The target was a bacterial toxin with this sequence: MAGYNLSSKAAADLESIYEYTILQFGLEQARGYLFGLHERFQALAAHPTQGRRADELAPGLRRVEYQSHIVFYISMDNGIRIVRVLHQRMDVTRHL

The starting antibody Fv, its heavy (HC) and light (LC) chains each numbered sequentially, was: VH: EVTLKESGPALVKPTQTLTLTCTFSGFSLDFAEMEVGWIRQPPGKALEWLANIDGKDGKFYNPSLKNRLTISKDTSKNQVVLTMTNMDPVDTATYYCARGIFGIFDVWGQGTMVTVSS VL: DIQMTQSPSSLSASVGDRVTITCLASEDISNNLAWYQQKPGKAPKLLIYAASSLHSGVPSRFSGSGSGTDYTLTISSLQPEDFATYYCQQYDRNPLTFGGGTKVEIK

Predicted complex (target, then binder):
Amino acid sequence: MAGYNLSSKAAADLESIYEYTILQFGLEQARGYLFGLHERFQALAAHPTQGRRADELAPGLRRVEYQSHIVFYISMDNGIRIVRVLHQRMDVTRHL
Amino acid sequence: EVTLKESGPALVKPTQTLTLTCTFSGFSLDFAEMEVGWIRQPPGKALEWLANIDGKDGKFYNPSLKNRLTISKDTSKNQVVLTMTNMDPVDTATYYCARGIFGIFDVWGQGTMVTVSS
Amino acid sequence: DIQMTQSPSSLSASVGDRVTITCLASEDISNNLAWYQQKPGKAPKLLIYAASSLHSGVPSRFSGSGSGTDYTLTISSLQPEDFATYYCQQYDRNPLTFGGGTKVEIK
């Protein structure tokens, strides 16, 4: 099973998503959403070319949607690195 | 590839301290909800949770064993260490380490059998 | 501590049968329930999380249901590779606790 790691900004993104989802939808939904993101990251690590190319934003960058968020990542020799996880309504050019 | 592997002695005498090391690869303890846990299983019996350690060095122990357990990590080596004091024959079990999020364990090591006898 | 009571402790079934395994929590666990499959000599494998969410790579014949204190794992058409022991586990609060297991055997 190929693996993933998080940039420091992506780790902070996940913590923010978790806290926001708790406040809006409660703990059960927040845990499910975060675990679902984890499972999506594992799937991307296994098939790194699955996401759309986003080279216009940064060299080698790819993106994929997960529910209300967009996952930005790059391929690595032994998996992927999650660069950011941003809400789909955000202006990505201001937050990358 | 995501892997976890347990290492430690196969045989321990009663009253001795058991030290088990979980060496993992393919992931890091990157955020508070990512964790490594220890679970044991006596031969032919059910699973029992022992302890978890998370990405912010949060440490959680089964209270039935809390005075006997210590968990720690070395993130530079991708290792988690469990110690269990005052071993007894009833502690004979297969010991697993596993990656978890919120206590959902999605990848497990192969386990290591520890026998406690005179 | 939350006690998890699994039933039955064992069952015999044939390939193609529908199998149902029950897990009862001593307190409301708000769907914070996972199911694991374990074959002899092997580590457990995650099947279901959040009571009903299928883990990646798990065949769709596995399903989970329930709420509150009562939870069920169903195998809609048992396959030869499904003969194993199944455990439920709550993760609502510490200590994390497992059910006693249900052994599914060939009839």

Every structure and binding effect described here was predicted by computation, not measured.

The first variant combined HC M34→T + HC F102→W + LC Y91→L. M34 (CDR-H1) had grazed target Y4 and H38, F102 (CDR-H3) had rested against target Y18, R31 and L34, and the Y91 backbone (CDR-L3) had hydrogen-bonded to target R31. Computed binding fell steeply, and no reliable pose emerged. Tryptophan may have been too bulky, but the effects could not be separated.

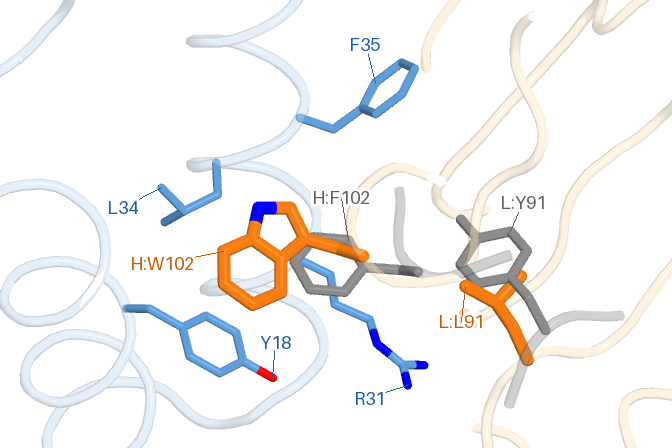
HC F102→W + LC Y91→L (old side chains gray, new orange) with target Y18, R31, L34 and F35 (blue). Here and below, any dashes link polar atoms that lie close in one sampled model; the discussion ignores those that don't recur across predictions.

HC D106→Q replaced a CDR-H3 aspartate that hydrogen-bonded to target H38. It ranked far lower than the parent, still the starting design. Glutamine instead met target F35 and bonded to target E39, while the pose shifted and HC V2 left target M1. The short acidic side chain probably helped position the antibody.

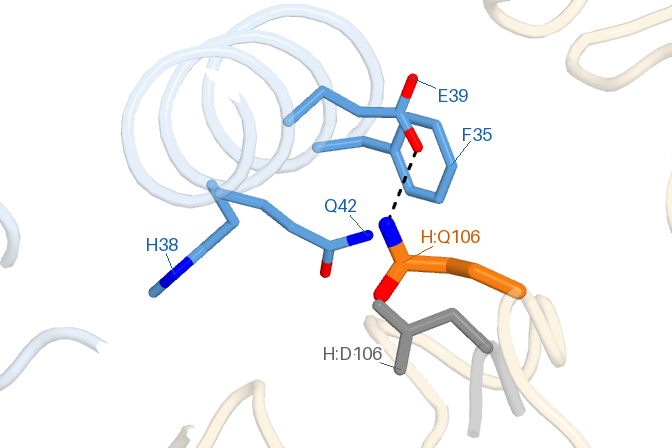
HC D106→Q with target F35, H38, E39 and Q42.

HC D106→H put a ring in place of the same partner of target H38. It underperformed badly in silico. Histidine also turned to target F35 and E39 in a shifted pose, suggesting that neither replacement could reproduce the aspartate's pairing with H38.

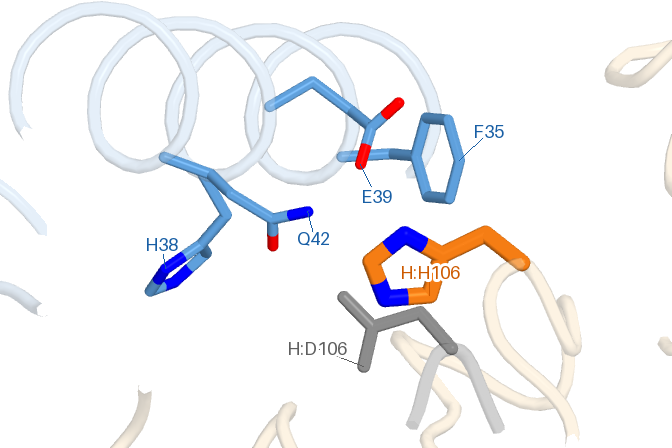
HC D106→H beside target F35, H38, E39 and Q42.

LC S56→F changed a CDR-L2 serine whose backbone bonded to target E39. Computed binding went up, and this variant became the parent. Phenylalanine kept the bond and reached target A43. Covering that small nonpolar side chain may have helped, although HC D30 lost its contacts with target L6, and HC A32 its bond to target E15.

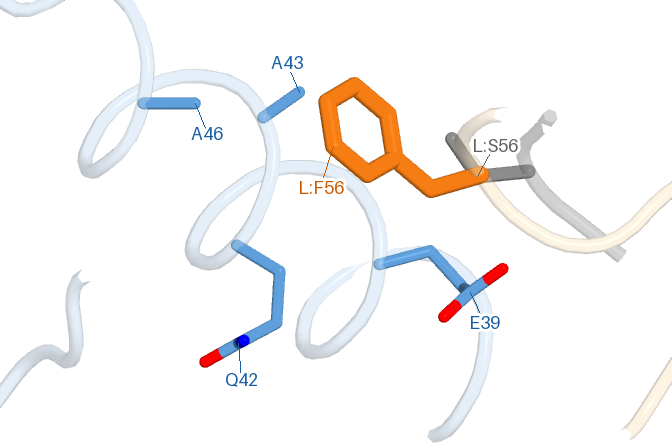
LC S56→F with target E39, Q42, A43 and A46.

LC D92→K reversed a CDR-L3 charge that only brushed target R31. The ranking hardly moved, and the parent was kept. Lysine skimmed target E28 and R31, probably too loosely for its charge to matter.

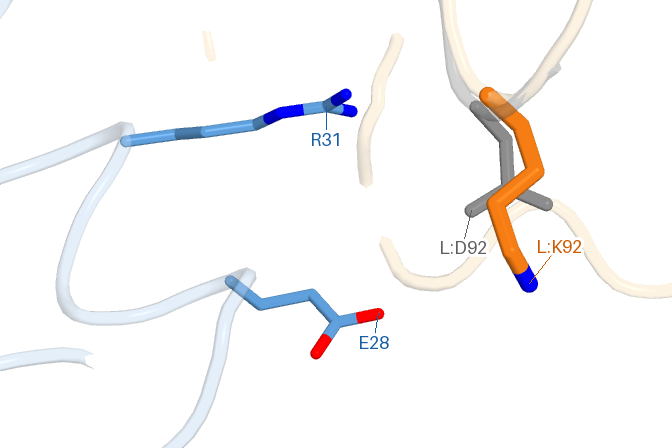
LC D92→K near target E28 and R31.

HC G26→N + LC N32→W + LC Y91→W enlarged three residues. In this parent, G26 (CDR-H1) made glancing contact with target G3 and Y4, as N32 (CDR-L1) and Y91 did with target R31. The variant was less likely to bind, by the model. Both tryptophans leaned on target R31, W32 also on target E28, and N26 stayed peripheral. The lost CDR-H1 contacts returned, while HC V2 stopped packing against target M1. These changes did not clearly explain the decline.

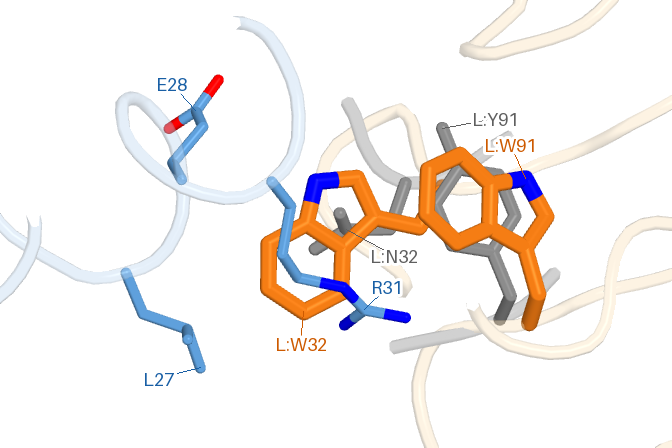
LC N32→W + LC Y91→W with target L27, E28 and R31.

LC N32→L changed only that asparagine at the edge of target R31. It ranked lower than the parent. Leucine scarcely reached target E28 and R31, charged residues that may prefer a polar neighbor.

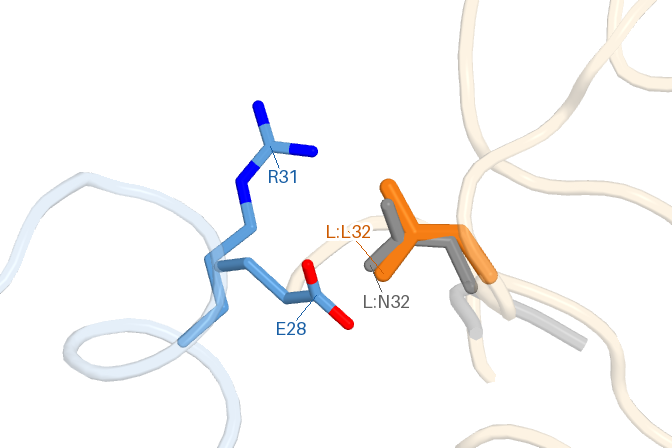
LC N32→L beside target E28 and R31.

HC I104→F enlarged a CDR-H3 residue that sat against target F35. Computed binding dropped sharply. No dependable pose was found, so crowding by the rigid ring remained only a plausible cause.

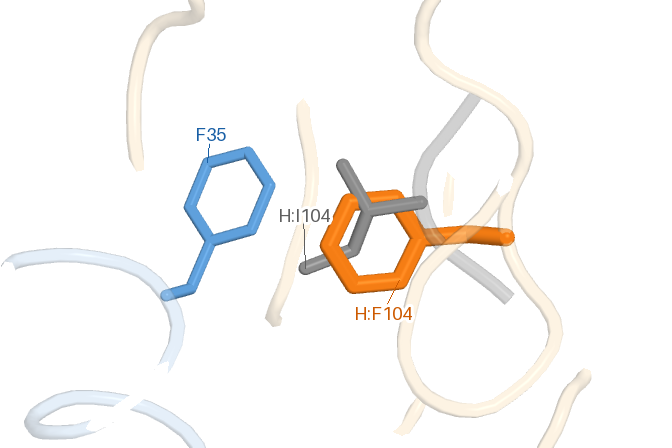
HC I104→F with target F35.

Next came HC E33→L + HC I104→N + LC L54→K. E33 (CDR-H1) had touched target Y18 near the like charge of target E15, I104 had met target F35, and L54 (CDR-L2) had grazed target E39. The combination ranked far lower. L33 contacted target Y18 and L34, N104 stayed on target F35, and K54 remained marginal. A polar amide against the aromatic ring may have been costly, but no mutation was tested alone.

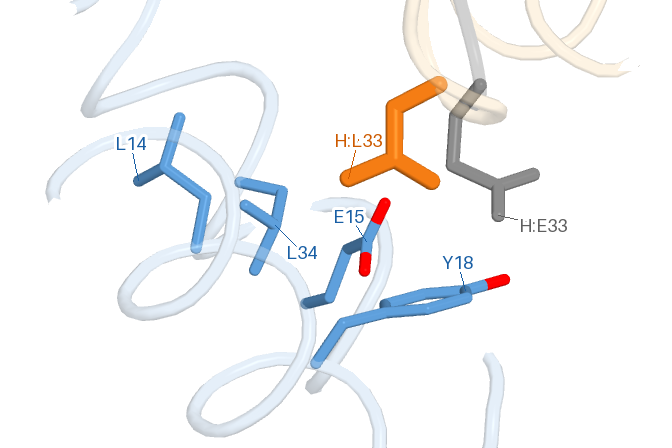
HC E33→L with target L14, E15, Y18 and L34.

HC F102→L removed the ring lying against target Y18, R31 and L34. It performed about like the parent in silico and was not carried forward. Leucine kept those partners, which suggested that a hydrophobic side chain sufficed here without being aromatic.

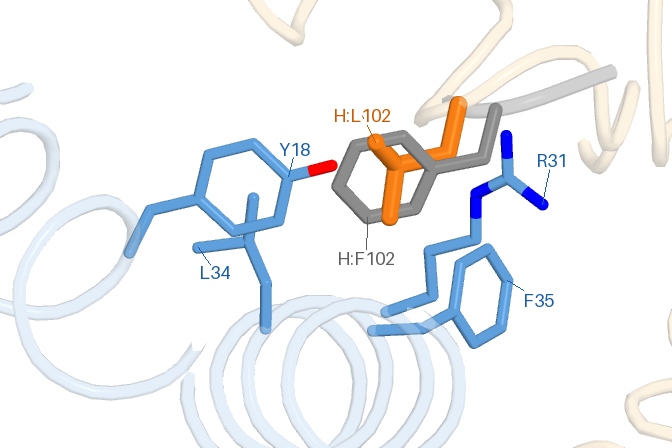
HC F102→L among target Y18, R31, L34 and F35.

HC I101→L reshaped a CDR-H3 residue in contact with target F35 and H38. It outperformed the parent in silico and replaced it. The partners were unchanged, so the contacts did not explain the gain. Moving the branch point away from the backbone may have improved the fit against the target helix.

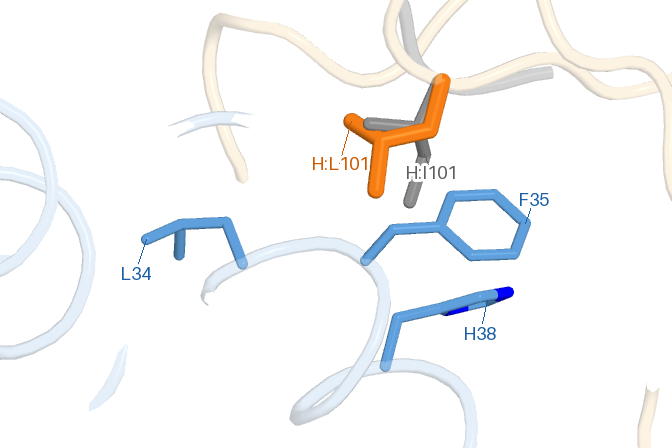
HC I101→L with target L34, F35 and H38.

HC A32→P altered a CDR-H1 alanine whose backbone, in the new parent, again bonded to target E15. Computed binding held about level, and the parent stayed. Proline, which has no backbone NH, lost the bond but packed against E15, perhaps an even trade.

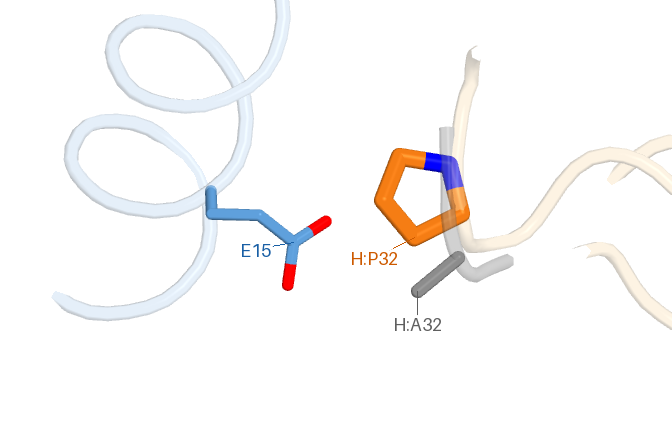
HC A32→P beside target E15.

LC F56→S restored serine where phenylalanine now covered target A43 and A46 and bonded through its backbone to target E39. The variant ranked about the same, so the parent retained F56. Serine preserved only the backbone bond. The ring's earlier advantage apparently counted for little in this background.

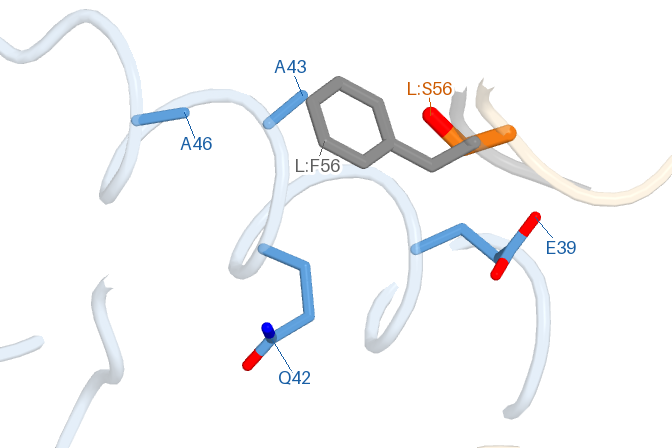
LC F56→S with target E39, Q42, A43 and A46.

HC F31→N replaced a CDR-H1 ring nestled against target L14, E15 and L34. By the model, binding became far less likely. Asparagine merely brushed target L6, and HC E33 came away from target Y18. A small polar residue probably could not cover this largely hydrophobic patch or support the neighboring loop.

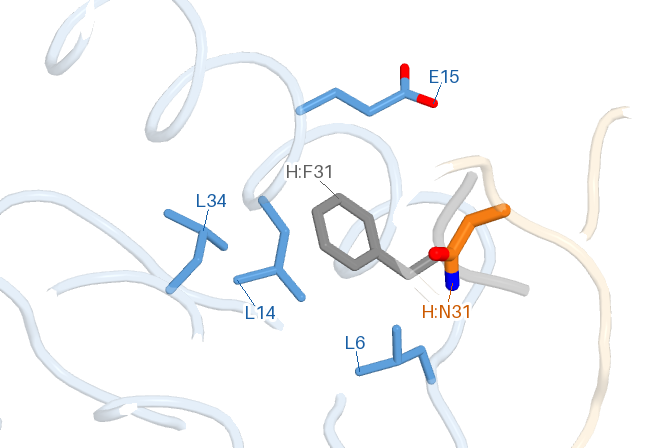
HC F31→N with target L6, L14, E15 and L34.

HC A32→P + HC E35→G + LC F56→S joined two earlier mutations with one at a CDR-H1 glutamate that had no consistent target contact. A32 had bonded to target E15, and F56 had engaged target E39, A43 and A46. Computed binding rose greatly, making this variant the parent. P32 now lay against target L14, E15, Y18 and L34, HC F31 gained target Y4, H38 and F41, and HC E33 no longer sat close to the like charge of target E15. S56 kept the backbone bond, and G35 made no lasting contact. Since the other two mutations had each been neutral alone, glycine may have let the loop settle differently, but it was never isolated and may have needed the proline.

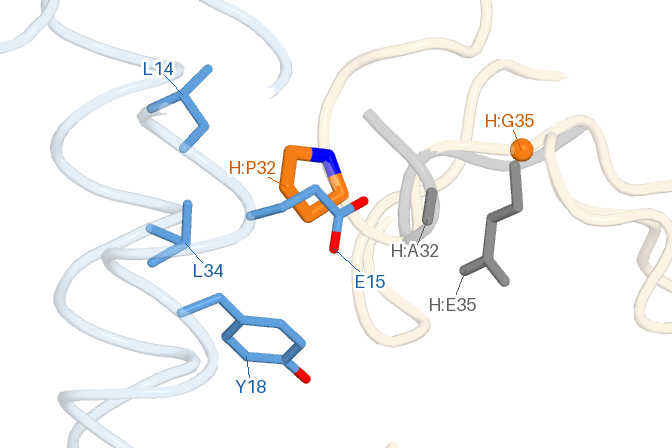
HC A32→P + HC E35→G, with the old binder laid onto the new pose, beside target L14, E15, Y18 and L34.

That variant was the best overall and ranked far higher than the start. It carried HC A32→P + HC E35→G + HC I101→L, with LC position 56 back to serine: VH: EVTLKESGPALVKPTQTLTLTCTFSGFSLDFPEMGVGWIRQPPGKALEWLANIDGKDGKFYNPSLKNRLTISKDTSKNQVVLTMTNMDPVDTATYYCARGLFGIFDVWGQGTMVTVSS VL: DIQMTQSPSSLSASVGDRVTITCLASEDISNNLAWYQQKPGKAPKLLIYAASSLHSGVPSRFSGSGSGTDYTLTISSLQPEDFATYYCQQYDRNPLTFGGGTKVEIK

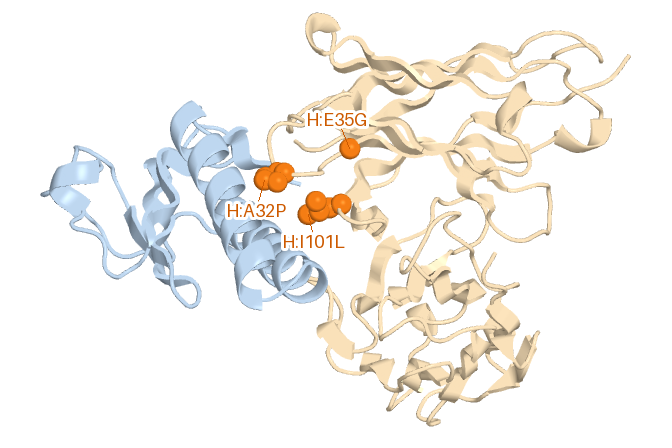
The whole final complex, with the target pale blue, the binder pale orange and side chains that differ from the start as orange spheres.

The predictions favored a binder that covered the target's helices with hydrophobic side chains from CDR-H1 and CDR-H3. In CDR-H1, that meant a large nonpolar residue at HC 31, phenylalanine here, against target L14, L34 and F41, with proline at HC 32 accompanied by glycine at HC 35. In CDR-H3, it meant leucine at HC 101 and isoleucine at HC 104 against target F35, and either phenylalanine or leucine at HC 102.

Alongside that packing, the favored designs kept HC D106 bonded to target H38, and LC H55 and the LC 56 backbone bonded to target E39. The side chains at LC 56 and LC 92 mattered less. The changes to avoid, by the model, were a small polar residue at HC 31, an aromatic ring at HC 104, a hydrophobic residue at LC 32, and loss of the aspartate at HC 106.